Scientist: The binder covers a patch of strands, with adjoining helix and loop residues, on a DUF695 domain-containing protein from Burkholderiaceae.

The target is MGILKWLTVTLAFAACTAASAAPEEKAWEVLAAKDSAGNVRRIVRYRSDLPTWVQKASFASLVVISWPSGSPGGMPTKSESEQHYAFEDSLQAAEEWERTAVLAAAVTGEGKVQWHFLARSHDEFMRVLNKTLQGKPRLPITISLEKDPQWSNYRSFAGAR

The starting nanobody is EVQLQASGGGLVQAGGSLRLSCAASGRTSRIYAMAWFRQAPGKEREFVTAIIRSTGSTSYTDSVKGRFTISRDNAKNTVYLEMNSLKPEDTAVYYCATRTFGSGSFLDMELFYYYWGQGTQVTVSS

Predicted structure:
């Protein structure tokens, strides 16, 4: 009867120490279109990934908010841009806090800024919007309320969704 | 809202050093990146450096690489700018700024910085 010898092979895996940083925030992608002189004429910002609570079956509403720009060449001035981003930040924060919508894309140029929201419903979106605007000067915005159960609008920015 | 308070400016001799601070308050959890811009007399405001809050990734304009270092203290919602080997050309008002949307692209684009501090004067004598 042969004696069985056990060989223990210890595989030393290099421990790839994951950085102890917090989980990465979901990223935005930025596309800039330039004219032949190199001037930026259009900027598209879109979410490359959405929060996990934003599910296609529940977020079948599309809200597009447009804010015209008066600037020559169709890009906002610094002052206009500050107003646009103040509005964007306050609304995005309010909708995300209530989990009623997410800002999926923003397009700047050609005489306007347009914000594209994926929303649970138009009514919930408008409730949060009106609450956010309460007590503030009237803004030069127009609002389009659409159904988009296939996320065709978001997919046109994100390429594969 | 985010409020930014920049400090630490002053007068230094060429070759000297300064440390700037920018403290953020308000809705700081939404800050993605913090940056320093500067405006010299008679010039457009220009990008100096930025740091991404979550990763610590940095970007520098070429004229300050190797001389300036940005760092962060996320617990205090503060960024620092260590400025070494200062030159008269570094004379400017230095502004800190934040952006809330999360992209590492175009960190040098002023249009994407949304909340701004009042600025702090840096003067480098020859």

Colleague: These structures and binding outcomes are predictions, with no measurements behind them. Numbering runs sequentially along each chain, not by an antibody scheme. Each step mutates the parent sequence, the best design so far.

Scientist: In the binder's CDR3 loop, Phe112 rests against target Val30, Ile43, Arg45 and Tyr85. What does F112L do?

Colleague: It is predicted to strengthen binding and is carried forward. Leu112 keeps target Ile43 and Arg45. A few contacts elsewhere disappear, but binder Met109 reaches target Val40, and binder Leu111 engages target Ile43 and Tyr85. The smaller hydrophobic side chain may let its neighbours settle closer.

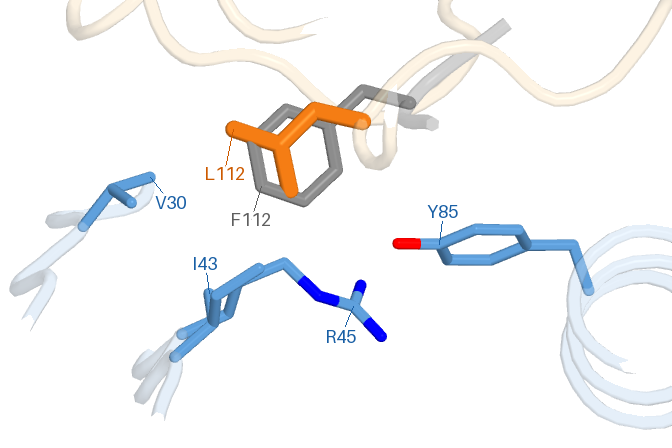
F112L, with the old side chain gray, the new one orange, and target Val30, Ile43, Arg45 and Tyr85 blue. Dashes in these pictures mark polar contacts in a single prediction; the text follows the consensus of the predictions, so the two can differ.

Scientist: Binder Met109 now touches target Val40 and Ile43. What about M109L?

Colleague: Predicted binding is about the same, so the parent sequence stays. Leucine retains only Ile43, suggesting that the Val40 contact adds little.

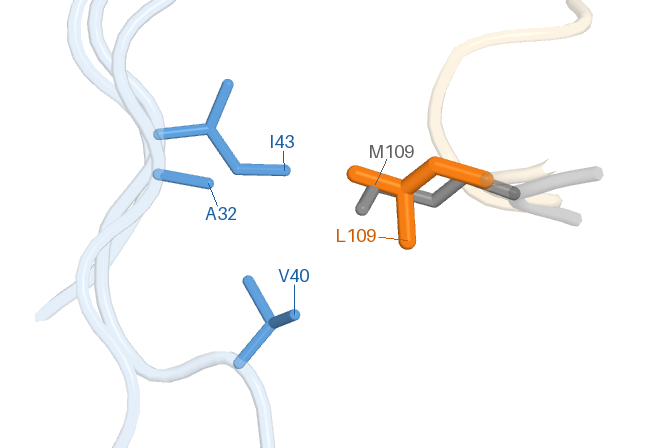
M109L beside target Ala32, Val40 and Ile43.

Scientist: Binder Leu111 lies against target Ile43, with a backbone hydrogen bond to target Tyr85. How does L111D fare?

Colleague: It is much less likely to bind, by the model, and is dropped. No reliable pose emerges. Burying a charge against isoleucine probably costs too much, since aspartate must shed its water.

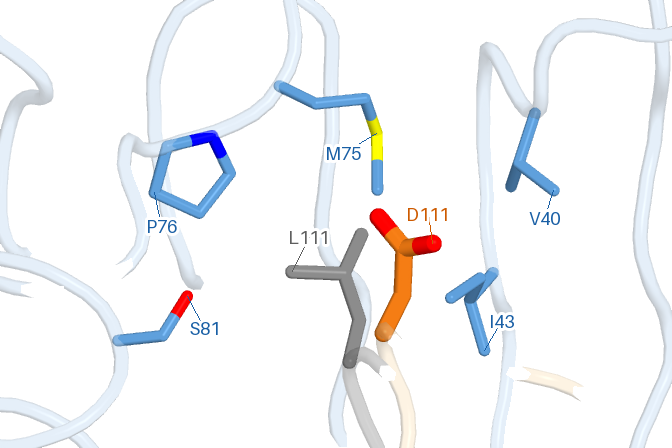
L111D with target Val40, Ile43, Met75, Pro76 and Ser81.

Scientist: And L111M, replacing that same leucine on target Ile43?

Colleague: The modelled interaction hardly changes, and leucine stays. Methionine touches target Ile43 and Met75. Elsewhere, binder Arg30 gains a hydrogen bond to target Gln92, while binder Met109 and Tyr114 lose contacts with target Ile43 and Glu88, respectively. Either hydrophobic side chain seems to serve.

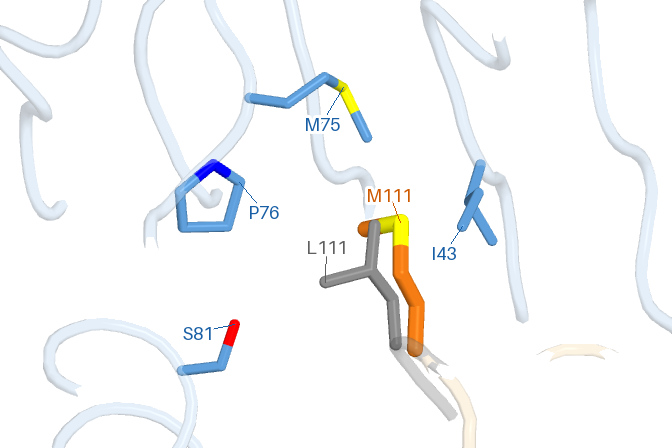
L111M with target Ile43, Met75, Pro76 and Ser81.

Scientist: Binder Phe106 covers target Val30 and Ala32. What happens with F106I?

Colleague: That variant is expected to be a far weaker binder and is set aside. It has no dependable placement. A broad, flat ring may cover these small strand residues in a way that branched isoleucine cannot.

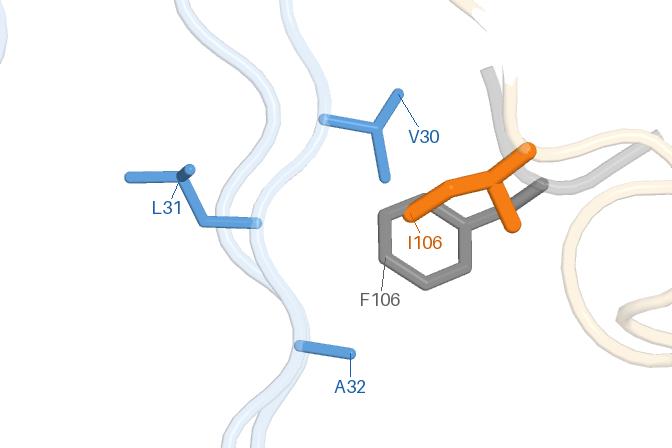
F106I beside target Val30, Leu31 and Ala32.

Scientist: Binder Ser105 only grazes target Val30. What does S105F bring?

Colleague: The modelled interaction gets much weaker, so serine remains. The pose is too uncertain to show why, though a bulky ring might crowd the interface or reshape the loop.

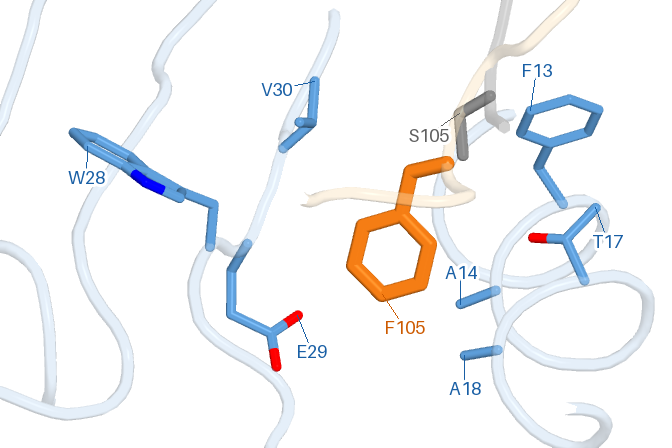
S105F with target residues including Trp28, Glu29 and Val30.

Scientist: Binder Tyr114 leans on target Tyr85 and hydrogen-bonds to target Glu88. What about Y114Q?

Colleague: It is expected to be a stronger binder and becomes the parent sequence. Gln114 still meets Tyr85, without the Glu88 bond. Binder Leu112 gains target Val30, while binder Met109 loses target Val40. A slimmer polar side chain may help the loop seat against the strands.

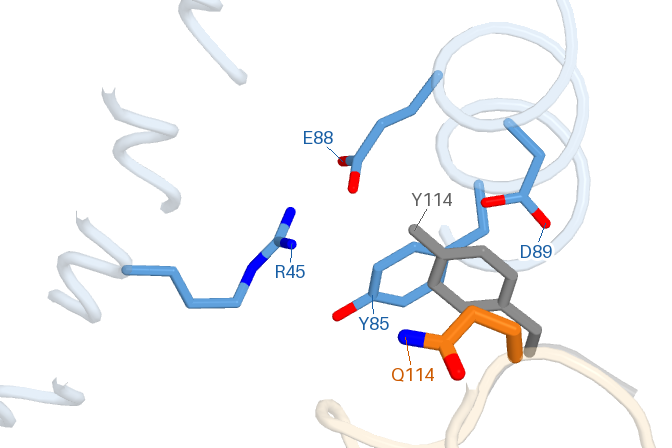
Y114Q with target Arg45, Tyr85, Glu88 and Asp89.

Scientist: With that glutamine against target Tyr85, how does Q114W compare?

Colleague: The mutation is predicted to weaken binding greatly, so glutamine stays. Tryptophan touches target Arg45, Tyr85 and Glu88, so the contacts alone don't explain the loss. Its bulk may strain the loop's fit, consistent with glutamine outperforming tyrosine too.

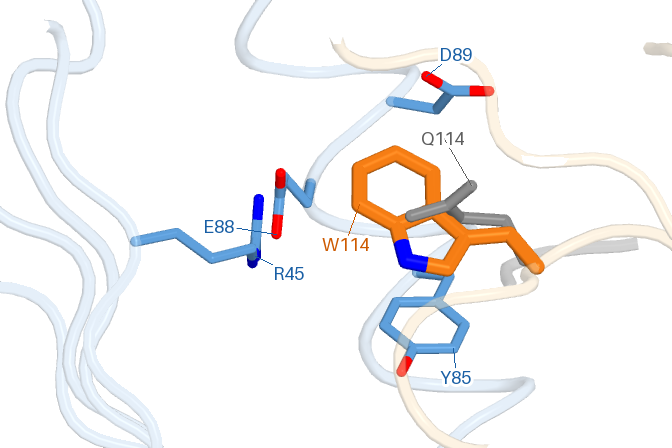
Q114W with target Arg45, Tyr85, Glu88 and Asp89.

Scientist: Binder Tyr113 just brushes target Tyr85. What follows from Y113G?

Colleague: By the model, binding becomes far less likely, and the mutation is discarded. No convincing complex forms. Tyrosine may support the loop's own shape, which flexible glycine could loosen.

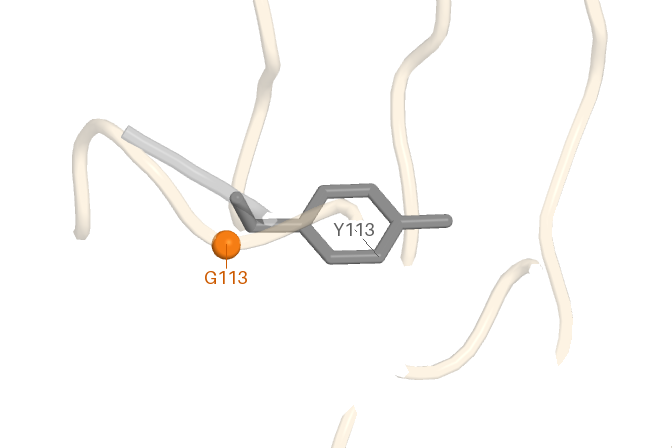
Y113G, with the variant laid onto the parent sequence's pose.

Scientist: Binder Met109 currently rests on target Ile43. What does M109N do?

Colleague: Expected binding is essentially unchanged, and methionine is retained. Asparagine only skims target Val40 and Ile43. Since leucine is also tolerated, packing here probably contributes little.

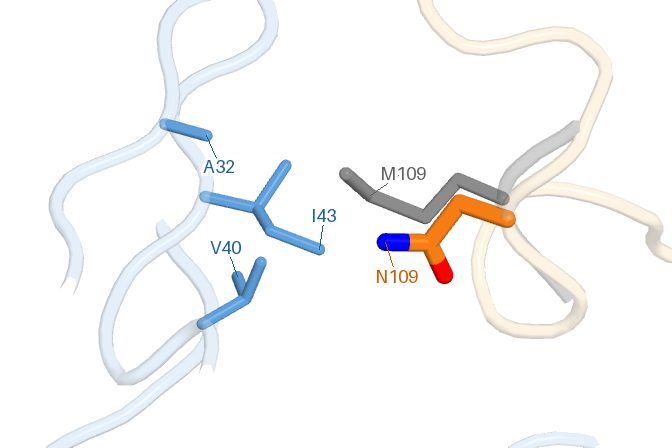
M109N beside target Ala32, Val40 and Ile43.

Scientist: Back at binder Tyr113, with its light touch on target Tyr85, what about Y113E?

Colleague: This is expected to be a much weaker binder, so tyrosine stays. The variant cannot be placed with confidence. Glutamate and glycine both remove the ring, which suggests a structural role that the target contacts don't reveal.

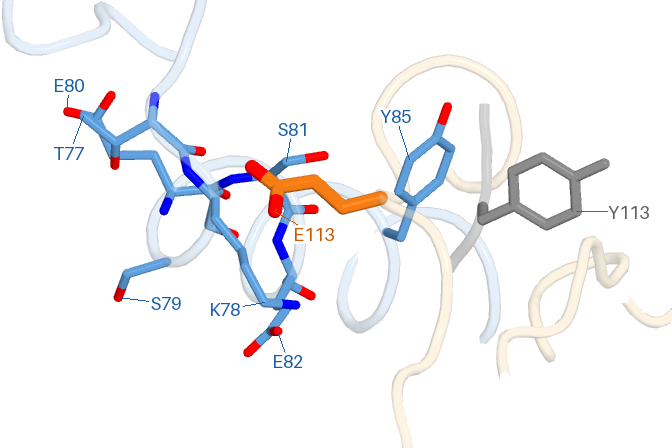
Y113E laid onto the parent sequence's pose, with target residues including Lys78, Ser81, Glu82 and Tyr85.

Scientist: In the binder's CDR2, Thr55 makes no lasting target contact. How does the T55I step go?

Colleague: Modelled binding stays about level, and the parent sequence stands. Isoleucine finds no consistent partner either, probably explaining the indifference.

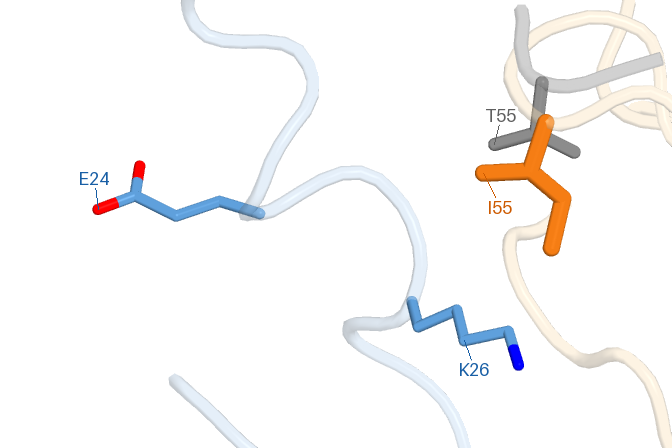
T55I with target Glu24 and Lys26.

Scientist: Binder Leu112 sits against target Val30 and Arg45. What is the effect of L112D?

Colleague: It is predicted to weaken binding sharply and is not kept. There is no trustworthy pose. Although aspartate could in principle pair with arginine, this position apparently needs nonpolar packing, which leucine and phenylalanine both offer.

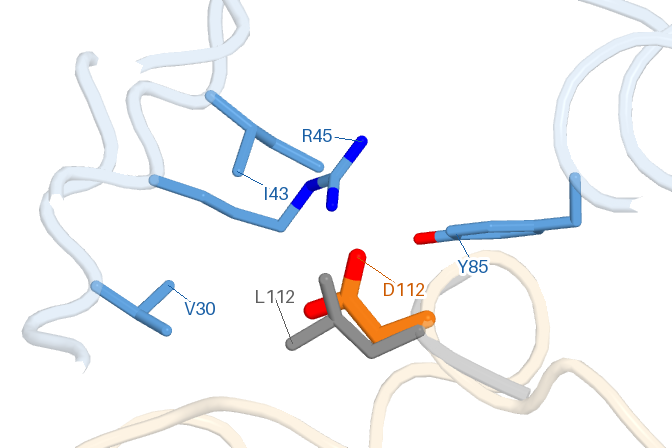
L112D with target Val30, Ile43, Arg45 and Tyr85.

Scientist: Binder Gly102 hydrogen-bonds to target Trp28, backbone to backbone. What about G102S?

Colleague: The modelled interaction gets stronger, and the mutation joins the parent sequence. Ser102 keeps that bond and adds hydrogen bonds to the backbone of target Ala27 through both its backbone and its side chain. Binder Gln114 also gains one to target Tyr85. The small hydroxyl-bearing residue plausibly secures the pairing where the target's loop becomes a strand.

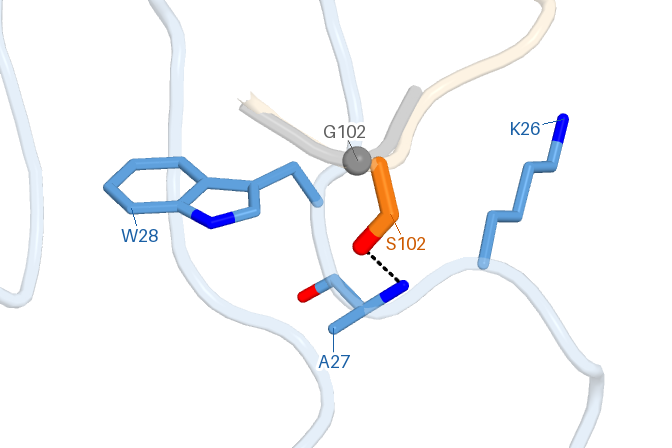
G102S beside target Lys26, Ala27 and Trp28.

Scientist: Binder Gly104 has no regular partner on the target. What does G104R change?

Colleague: It is about as likely to bind, by the model, so glycine remains. Arginine makes no persistent contact either and may simply face solvent.

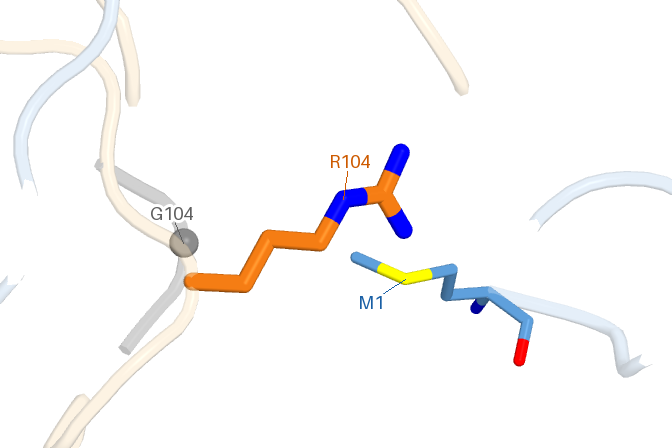
G104R with target Met1.

Scientist: Which design comes out best overall?

Colleague: The one carrying F112L, Y114Q and G102S. It is expected to be a far stronger binder than the starting nanobody, and its interface is predicted with confidence.

Its sequence is EVQLQASGGGLVQAGGSLRLSCAASGRTSRIYAMAWFRQAPGKEREFVTAIIRSTGSTSYTDSVKGRFTISRDNAKNTVYLEMNSLKPEDTAVYYCATRTFSSGSFLDMELLYQYWGQGTQVTVSS

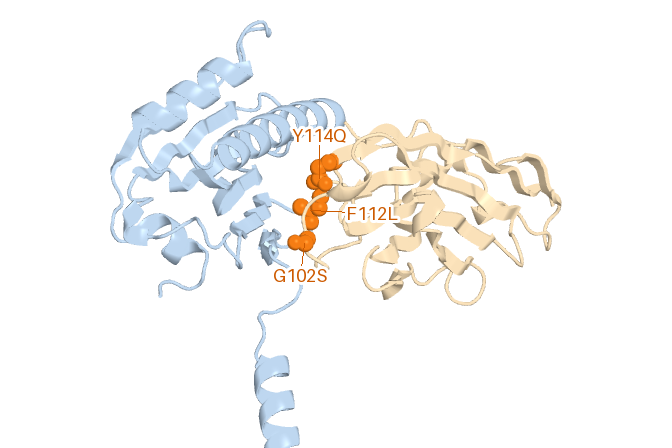
The whole final complex, with the target pale blue, the binder pale orange, and the side chains from G102S, F112L and Y114Q as orange spheres.

Scientist: So what does this target want from a binder?

Colleague: The predictions favor a CDR3 that lays hydrophobic side chains across the strands. Binder Phe106 covers target Val30 and Ala32, leucine or methionine at binder position 111 meets target Ile43, and binder Leu112 fits against target Val30 and Arg45. Around these, they favor modestly sized hydrogen-bonding residues: binder Ser102 along the backbone of target Ala27 and Trp28, and binder Gln114 against the target's helical Tyr85.

Binder Phe101 and Ser103 also contact target Trp28, while binder Arg30 and Tyr115 make a salt bridge and a hydrogen bond, respectively, to target Asp89, though no mutation tests their importance. Binder positions 55, 104 and 109 tolerate the substitutions tried without benefit.

In the binder, the predictions argue against aspartate at 111 or 112, large rings at 105 or 114, and removing the ring of Phe106 or Tyr113, even though that tyrosine scarcely meets the target.